Antibody swaps against a MoaD family protein

The target is a MoaD family protein from Coprothermobacter proteolyticus.

Target sequence: MKLEVEFFATLRLKLPKPTYEVDMPEGSTVKDLMRELDRITGQPVSEELFRGDEVIPGTVLLLNGKNILHLNGIHTPLEPGKVAVFPPVAGG

Starting antibody Fv, numbered sequentially along each chain: VH: EVQLQQSGPELVKPGASVKISCKASGYTFTNHDMHWVKQSHGKSLEWVGYTIALVNWDGYNQKFKSKATLTLDNSSRTAYMELRSLTSEDSAVYYCVRYAEDYNSAIFLYWGQGTTLTVSS VL: DIKMTQSPSSMYASLGERVTITCKASQGINTVVSWFQQKPGKSPKTLIYRASNLVDGVPSRFSGSGSGQDYSLTISSLEYEDMGIYYCLQYSNLPDTFGAGTKLELK

Modelled complex:
């Protein structure tokens, strides 16, 4: 299945491209997507968004406009379309 | 306790615009989606769209994209929906709705009291 | 758009009767379904989220079940206060979509 992943905020500045096209196997989850994004970007994107399987407070990850917090978090099944990734603001 | 207080009923003429407000009280307005729902004829429910204050994001049901504009004022903890070029088809009760903030305890969907819009011929 | 086909559109039932209302989604929605009740002149009230989780304060006679495309709301023993209109909502995919509603009336 095909996904277009767009990174925002500090991840947009840290990564070589703001947008990645990713092809994921059917039945893949957000967790599988995080692993693939770490591989293709060469950056620990997953560690900026999740601590273990928990969403770091302040993270917004939208799968076709749906915040995964309202779905199944990191275990949310993927669907074809668009992913918007907003990392948390560094905490004071 | 989370509460959503909407602006009062509106009686308007066709072709006009109206701006409905939804004031949130409780904790952390910026961490939550705000959704809008239209109820026609006391029964039919349609999702209009949403805003996410934390990331300044919005999304619309395609049916309403040319009809509605959703905005936020974080300083007053208020969400707005503007409806334009009003017709009798826009006569309905409009609700603001907030989803729960934690996915492990997404136990409360909070509904405003509703705003009745009547577009008179 | 995911269509939610709710049935029945209306029904009459007696106090103490077991009542079941169904919704069928036009595609799988992974249990991302809510049920709510609306009484005349009132805002909707959420009963169930994620297909089967009871909202705090909702009577235990309400339950939800289902998977894939097929979901149901059950009232195990109907009470007078359960009169109203019941809706399902899928919030798996945008746009969020509602069933057409089930008007529940007491005999």
């Amino acid at each position: 299945m095909k996904l277009e992943v767009e990174f925002f905020a500090t991840l947009r500045l840290k990564l070589p491209k703001p947008t990645y096209e990713v092809d994921m196997p059917e039945g893949s989850t957000v967790k599988d997507l995080m692993r693939e994004l770490d591989r293709i970007t060469g950056q620990p994107v997953s560690e900026e968004l999740f601590r273990g399987d928990e969403v770091i407070p302040g993270t917004v990850l939208l799968l076709n406009g749906k915040n995964i917090l309202h779905l199944n978090g990191i275990h949310t099944p993927l669907e074809p379309g668009k992913v918007a990734v907003f990392p948390p603001v560094a905490g004071g | 306790e989370v509460q959503l207080q909407q602006s009062g009923p509106e009686l308007v003429k066709p072709g006009a615009s109206v701006k409905i407000s939804c004031k949130a009280s409780g904790y952390t307005f910026t961490n939550h989606d705000m959704h809008w729902v239209k109820q026609s004829h006391g029964k039919s429910l349609e999702w209009v769209g949403y805003t996410i204050a934390l990331v300044n994001w919005d999304g619309y049901n395609q049916k309403f994209k040319s009809k509605a504009t959703l905005t936020l004022d974080n300083s007053s903890r208020t969400a707005y929906m503007e409806l334009r070029s009003l017709t009798s088809e826009d006569s309905a009760v409009y609700y603001c709705v907030r989803y729960a903030e934690d996915y492990n305890s997404a136990i409360f969907l909070y509904w405003g009291q509703g705003t009745t819009l009547t577009v008179s011929s | 758009d995911i269509k939610m086909t709710q049935s029945p559109s209306s029904m009459y039932a007696s106090l103490g009767e077991r009542v079941t209302i169904t919704c069928k989604a036009s595609q799988g929605i992974n249990t991302v379904v809510s049920w709510f009740q609306q009484k005349p002149g009132k805002s909707p009230k959420t009963l169930i989220y994620r297909a089967s989780n009871l909202v705090d304060g909702v009577p235990s006679r309400f339950s939800g079940s289902g998977s894939g495309q097929d979901y149901s709301l059950t009232i195990s023993s109907l009470e007078y206060e359960d009169m109203g209109i019941y809706y399902c909502l899928q919030y798996s995919n945008l746009p969020d979509t509602f069933g057409a509603g089930t008007k529940l009336e007491l005999k």

Every structure and effect on binding described here comes from a model's predictions, and none has been measured.

Round 1. The swaps are heavy-chain Val55→Ile, light-chain Thr31→Asp and light-chain Tyr91→Thr. Val55 rests on the target's Val60 and Phe86, Thr31 has no steady contact, and Tyr91 makes a backbone hydrogen bond with the target's Lys66. Predicted binding is essentially unchanged, so the starting design stays. Each new residue behaves like the old one, though heavy-chain Trp57 loses touch with the target's Ala84. A backbone bond can survive a change of side chain, which probably explains the tolerance for Thr91.

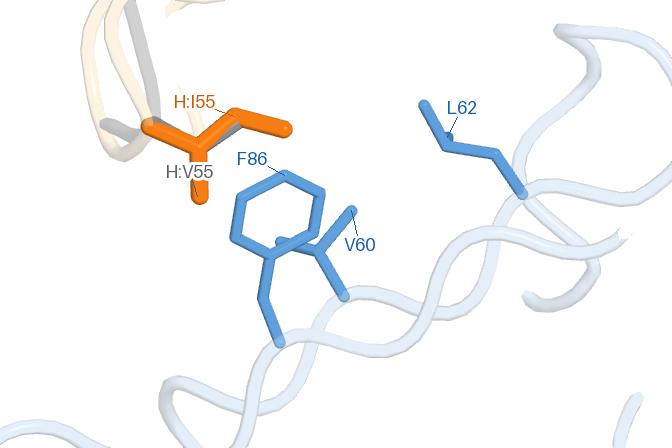
Heavy-chain Val55→Ile beside the target's Val60, Leu62 and Phe86, with the old side chain gray, the new one orange and target residues blue. Dashes in these pictures mark polar contacts in a single prediction; the description keeps to bonds found in a majority of the models.

Round 2. Heavy-chain Asp33→Asn comes with heavy-chain Tyr99→Met. Both old residues face the target's His70, Asp33 grazing it and Tyr99 packing against it. The variant is far less likely to bind, by the model, and cannot be placed with confidence. Removing a negative charge and an aromatic ring may leave the histidine poorly accommodated, but either swap could be responsible.

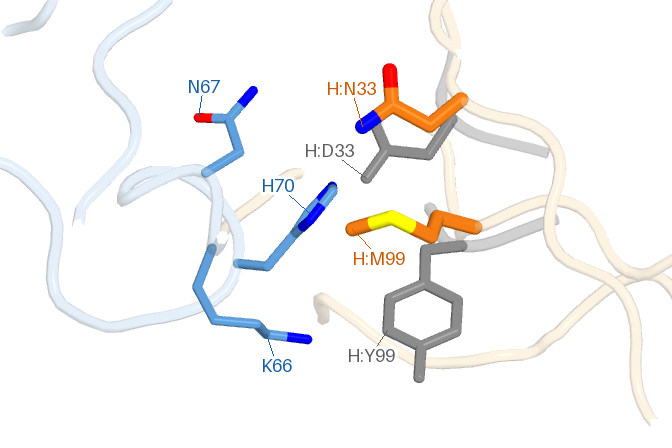
Heavy-chain Tyr99→Met and Asp33→Asn, overlaid on the earlier pose, near the target's Lys66, Asn67 and His70.

Round 3. Heavy-chain Asp33→Thr is paired with light-chain Arg50→Trp. Asp33 only brushes the target's His70, while Arg50 hydrogen-bonds to the backbone of the target's Leu71. Predicted binding is greatly reduced, and no reliable pose emerges. A rigid indole is unlikely to reproduce arginine's flexible reach to the backbone, and the acid at heavy-chain 33 is again missing.

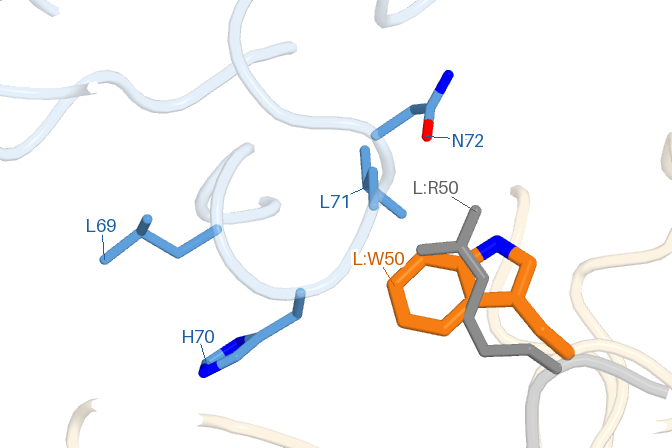
Light-chain Arg50→Trp, overlaid on the earlier pose, by the target's Leu69, His70, Leu71 and Asn72.

Round 4. Two swaps fall in the first heavy-chain binding loop, Asn31→Tyr and Asp33→Glu. Asn31 makes no lasting contact, and Asp33 sits at the edge of the target's His70. This design is predicted to bind more tightly and becomes the best design so far. Glu33 hydrogen-bonds to His70 and packs against it, heavy-chain Ile107 also meets that ring, and Tyr31 just reaches the target's Val60. Glutamate keeps the charge while extending it by a carbon, a plausible source of the gain, although Tyr31 may share in it.

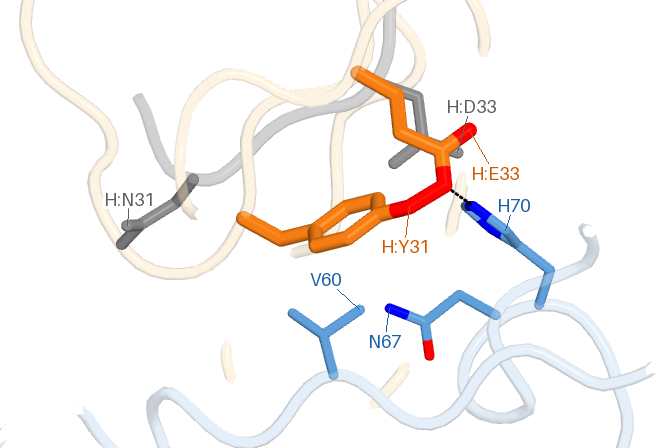
Heavy-chain Asn31→Tyr and Asp33→Glu with the target's Val60, Asn67 and His70.

Round 5. Next come heavy-chain Trp57→Ile and light-chain Leu94→Asn. Trp57 covers the target's Phe8, Leu62, Ala84 and Phe86, and Leu94 lies against its Gly65 and Lys66. The pair is predicted to weaken binding sharply. Ile57 retains only Leu62 and Phe86, while Asn94 hydrogen-bonds to Lys66 and the Gly65 backbone. The pose shifts, parting heavy-chain Leu54 from the target's Gly58 and light-chain Asn93 from its Glu79. The new polar bonds apparently cannot make up for the lost hydrophobic cover.

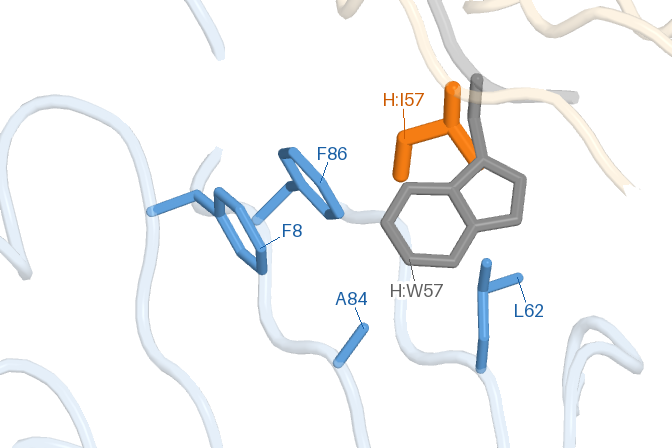
Heavy-chain Trp57→Ile against the target's Phe8, Leu62, Ala84 and Phe86.

Round 6. Heavy-chain Tyr31→Leu and Trp57→Met are combined with light-chain Arg50→Tyr. Tyr31 skims the target's Val60, and Trp57 spans the hydrophobic patch around its Phe86. In the best design so far, Arg50 packs against the target's Leu71 and hydrogen-bonds to its backbone and to Asn72. The result is expected to be a much weaker binder, with no dependable placement. Methionine lacks tryptophan's broad face and tyrosine lacks arginine's multiple donors, so separate anchors may have gone at once.

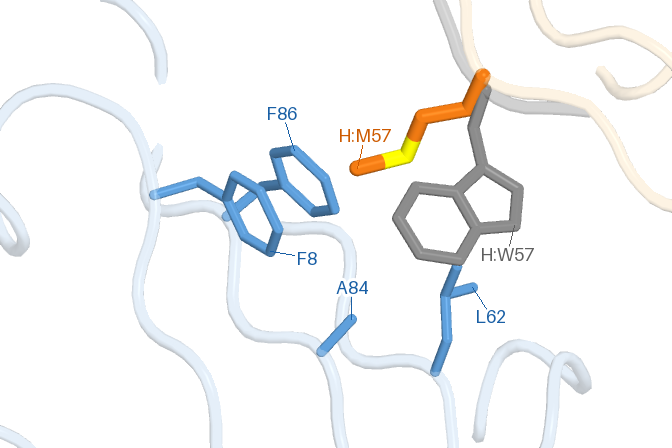
Heavy-chain Trp57→Met, overlaid on the earlier pose, at the target's Phe8, Leu62, Ala84 and Phe86.

Round 7. Heavy-chain Glu33→Tyr accompanies light-chain Arg50→Leu. Glu33 bonds to the target's His70, and Arg50 holds the neighbouring Leu71 and Asn72. Predicted binding drops steeply, and the model settles on no convincing complex. A leucine side chain cannot hydrogen-bond, and tyrosine is bulkier than glutamate and uncharged, so both swaps could loosen the grip on this short helix.

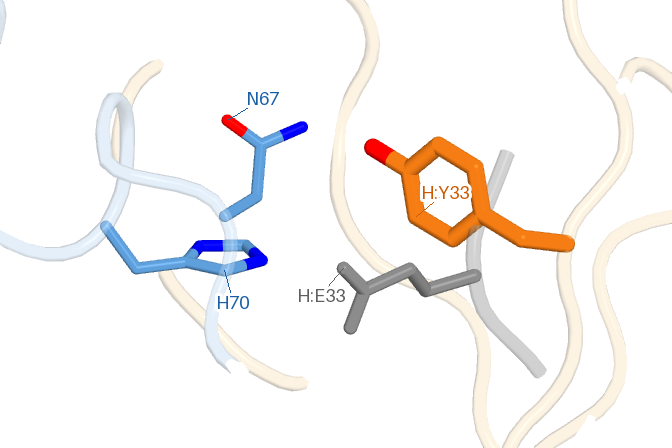
Heavy-chain Glu33→Tyr, overlaid on the earlier pose, near the target's Asn67 and His70.

Round 8. The swaps are heavy-chain Tyr31→His, heavy-chain Val55→Tyr and light-chain Asn93→Trp. Tyr31 lightly touches the target's Val60, Val55 sits on Val60 and Phe86, and Asn93 hydrogen-bonds to the target's Glu79. By the model, this variant is much less likely to bind. Its pose is too uncertain to read contacts from. Large rings replacing compact side chains at heavy-chain 55 and light-chain 93 may crowd the interface.

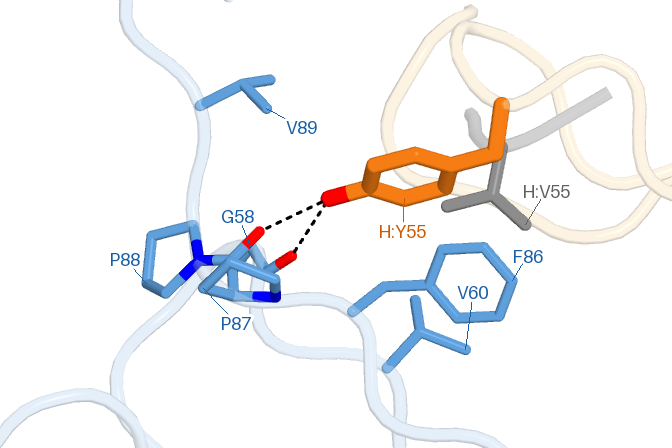
Heavy-chain Val55→Tyr among the target's Gly58, Val60, Phe86, Pro87, Pro88 and Val89.

Round 9. Heavy-chain Tyr50→Phe is tried with light-chain Asn93→Ile. Tyr50 hydrogen-bonds to the backbone of the target's Gly65, and Asn93 to its Glu79. The variant is predicted to bind far more weakly and has no trustworthy pose. Phenylalanine keeps the ring but lacks the hydroxyl, which suggests that the Gly65 bond matters, though the nonpolar Ile93 could also be costly.

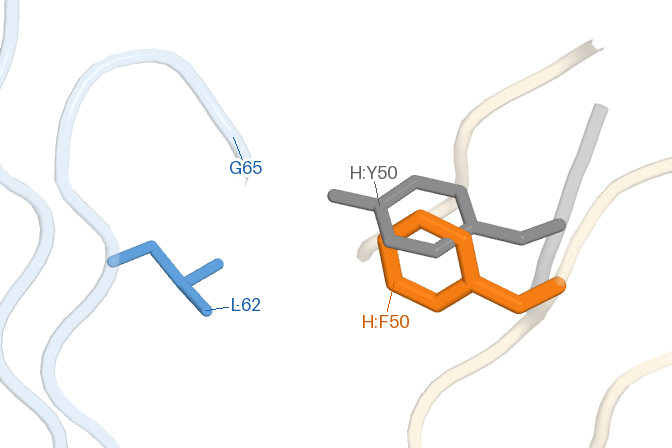
Heavy-chain Tyr50→Phe next to the target's Leu62 and Gly65.

Round 10. Here heavy-chain Tyr99→Thr joins light-chain Leu94→Arg. Tyr99 leans on the target's His70, and Leu94 on its Gly65 and Lys66. A much weaker binder is expected. Thr99 hardly reaches His70. Arg94 bonds to the backbone of the target's Asn64 and packs against Lys66, bringing positive charges close together. The pose moves, and heavy-chain Glu33, Leu54 and Ile-sized or smaller side chains aside, Val55 lose packing on His70, Gly58 and Val60 respectively. Repulsion and the missing ring may both contribute.

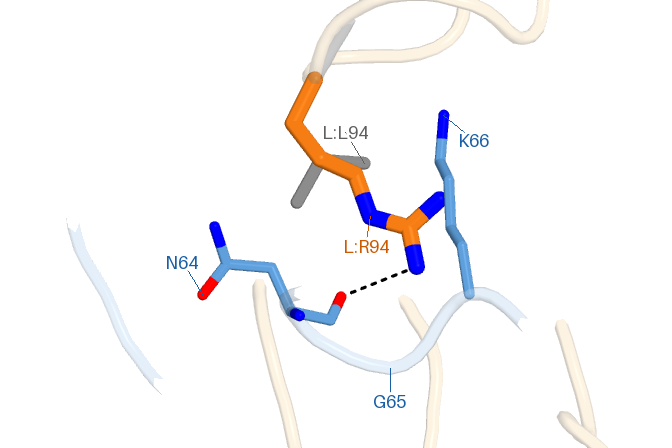
Light-chain Leu94→Arg with the target's Asn64, Gly65 and Lys66, the earlier binder overlaid on the new pose.

Round 11. The heavy chain takes Glu33→Tyr, Tyr50→Phe and Tyr103→Arg. Glu33 and Tyr50 hydrogen-bond to the target's His70 and Gly65 backbone, respectively, while Tyr103 has no consistent contact in the best design so far. Predicted binding is severely reduced, leaving no credible pose. The first two swaps repeat those of rounds 7 and 9, and losing their bonds is the simplest reading. Little can be said about Arg103.

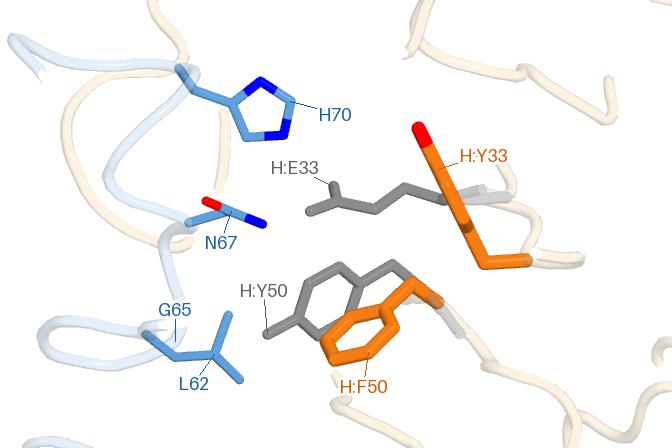
Heavy-chain Tyr50→Phe and Glu33→Tyr, overlaid on the earlier pose, with the target's Leu62, Gly65, Asn67 and His70.

Round 12. Heavy-chain Trp57→Asp goes in with heavy-chain Glu101→Ile. Trp57 lies across the target's Phe8, Leu62, Ala84 and Phe86, and Glu101 rests against its Leu69. The swaps are predicted to weaken binding greatly, and the model cannot position the antibody reliably. A small carboxylate would leave the hydrophobic patch uncovered and find no partner there for its charge, probably masking any effect of Ile101.

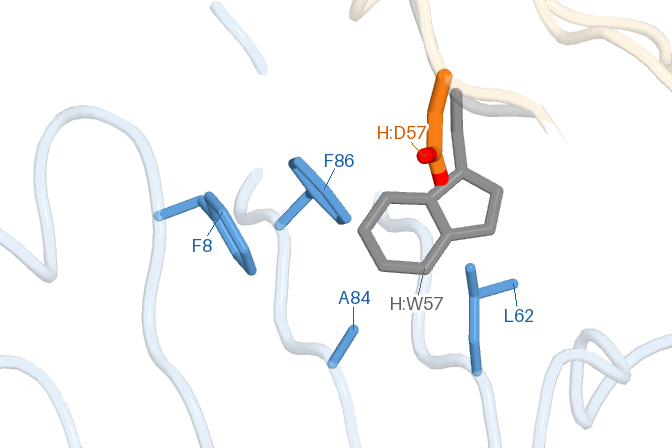
Heavy-chain Trp57→Asp, overlaid on the earlier pose, facing the target's Phe8, Leu62, Ala84 and Phe86.

Round 13. The pair is heavy-chain Ile107→Phe and light-chain Ser92→Pro. Ile107 packs against the target's His70, and Ser92 grazes its Lys66 and Leu71. This design is far less likely to bind, by the model. Phe107 makes only glancing contact with His70, and Pro92 touches what serine did. Heavy-chain Tyr103 gains the target's Leu69, but light-chain Val32 leaves Leu71 and light-chain Asn93 releases Glu79. Proline may constrain its loop, or the ring may fit poorly, but these modest changes do not fully explain so large a drop.

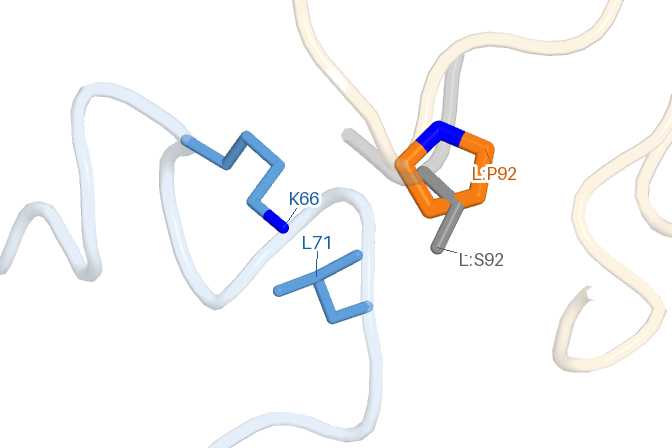
Light-chain Ser92→Pro near the target's Lys66 and Leu71.

Round 14. Heavy-chain Val55→Ile and Glu101→Leu come with light-chain Asn93→Ser. Val55 contacts the target's Val60 and Phe86, Glu101 its Leu69, and Asn93 its Glu79. Predicted binding is improved, and all three swaps pass into the best design so far. Ile55 keeps valine's partners, Leu101 packs against the target's Asn67 and His70, and Ser93 merely brushes Lys66. The Glu79 bond therefore looks dispensable. Since Ile55 was part of the neutral round 1, the new packing of Leu101 is a reasonable explanation, though it is not tested alone.

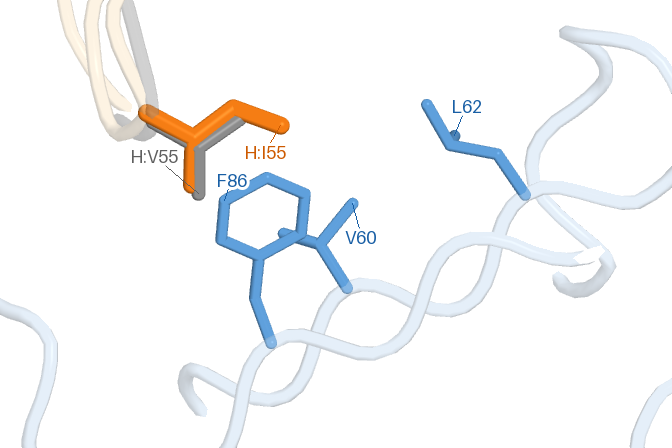
Heavy-chain Val55→Ile at the target's Val60, Leu62 and Phe86.

Round 15. Heavy-chain Leu101→Thr is combined with light-chain Leu94→Asp. Leu101 lies on the target's Asn67 and His70, and Leu94 on its Gly65 and Lys66. The variant is predicted to bind much more weakly. Thr101 only skims Asn67, Leu69 and His70, while Asp94 forms a salt bridge with Lys66 but no longer covers Gly65. Light-chain Tyr91 gains packing on His70, and heavy-chain Ile52 loses the target's Leu62. Neutral polar, positive and negative replacements for Leu94 have now all accompanied large predicted losses, suggesting that its nonpolar shape counts for more than charge pairing.

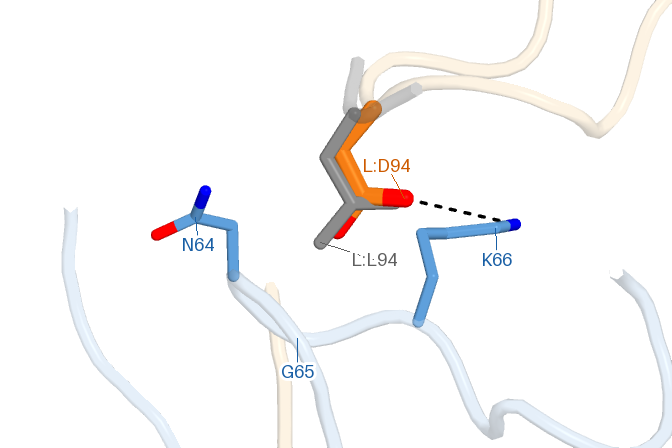
Light-chain Leu94→Asp beside the target's Asn64, Gly65 and Lys66.

Round 16. Heavy-chain Trp57→Ile is paired with light-chain Val32→Trp. Trp57 covers the target's patch around Leu62 and Phe86, and Val32 touches its Leu71. The model expects a far weaker binder and offers no firm pose. Isoleucine covered less of that patch in round 5, and a tryptophan in valine's space may add crowding.

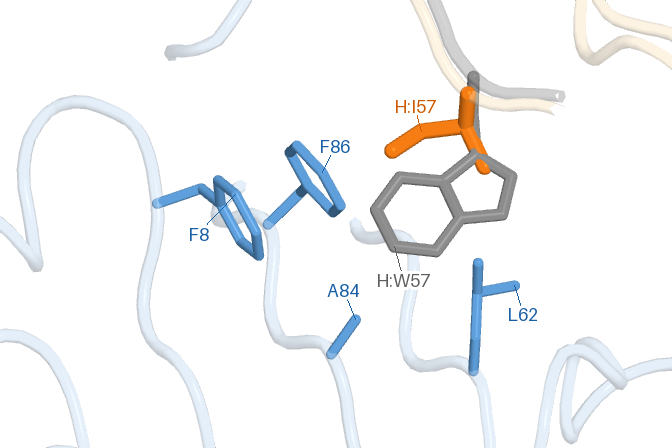
Heavy-chain Trp57→Ile, overlaid on the earlier pose, with the target's Phe8, Leu62, Ala84 and Phe86.

Round 17. The swaps are heavy-chain Ile107→Thr and light-chain Tyr91→Thr. Ile107 has no steady contact in the best design so far, and Tyr91 makes its backbone bond with the target's Lys66. Together they are predicted to strengthen binding, and both are kept. Each threonine hydrogen-bonds to the target's His70 and packs against it, and Thr91 also makes backbone bonds with Lys66 and His70. Heavy-chain Tyr31 now lies on the target's Gly58 and bonds to the backbone of Gly58 and Thr59, while light-chain Val32 gives up Leu71. Small hydroxyl-bearing side chains seem to give the histidine both room and polar partners. Thr91 brought no evident gain in round 1, so it may depend on Thr107 or the other swaps kept since.

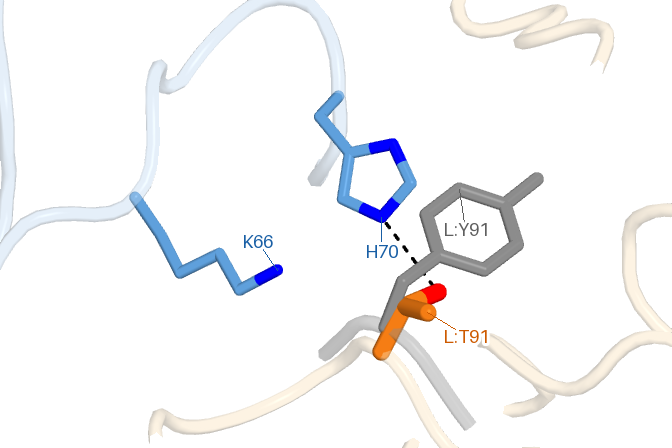
Light-chain Tyr91→Thr with the target's Lys66 and His70.

The design from round 17 is the best overall. It carries heavy-chain Asn31→Tyr, Asp33→Glu, Val55→Ile, Glu101→Leu and Ile107→Thr, plus light-chain Tyr91→Thr and Asn93→Ser. It is predicted to bind far more tightly than the starting antibody, with a confidently modelled interface.

Final design: VH: EVQLQQSGPELVKPGASVKISCKASGYTFTYHEMHWVKQSHGKSLEWVGYTIALINWDGYNQKFKSKATLTLDNSSRTAYMELRSLTSEDSAVYYCVRYALDYNSATFLYWGQGTTLTVSS VL: DIKMTQSPSSMYASLGERVTITCKASQGINTVVSWFQQKPGKSPKTLIYRASNLVDGVPSRFSGSGSGQDYSLTISSLEYEDMGIYYCLQTSSLPDTFGAGTKLELK

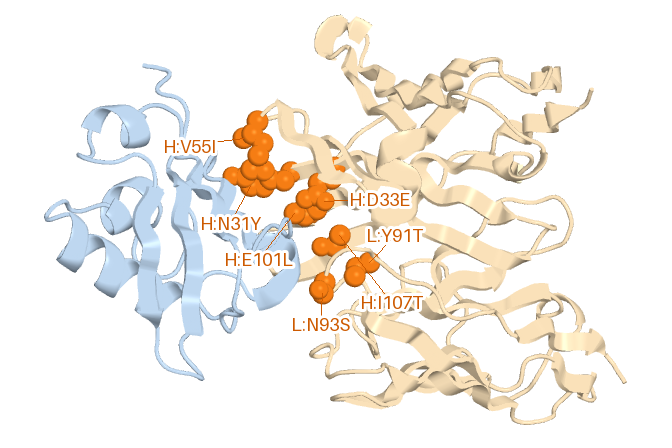
The whole final complex, with the target pale blue, the antibody pale orange and side chains that differ from the start as orange spheres.

Against this target, the predictions favor broad hydrophobic cover of the patch formed by Phe8, Val60, Leu62, Ala84 and Phe86. That means tryptophan at heavy-chain 57, flanked by aliphatic residues at heavy-chain 52 and 55. Around the target's His70 they favor small hydrogen-bonding side chains at heavy-chain 107 and light-chain 91, with leucine packing from heavy-chain 101. An acid at heavy-chain 33 and tyrosine at heavy-chain 99 also look worth keeping, although neither is among the final design's main contacts.

The target's exposed backbone is best met by heavy-chain Tyr31 at Gly58 and Thr59, heavy-chain Tyr50 at Gly65, and light-chain Arg50 at His70 and Leu71. Heavy-chain Tyr103 adds packing on the target's Pro57 and Leu69. Its Lys66 suits a salt bridge from light-chain Asp96 and nonpolar contact from light-chain Leu94.

The predictions argue against shrinking heavy-chain Trp57, making light-chain 94 polar or charged, replacing heavy-chain Tyr50 or light-chain Arg50, and putting large rings at heavy-chain 55 or 107 or light-chain 32. Every swap is tested in company, so these preferences are inferred, and they are firmest where several rounds agree.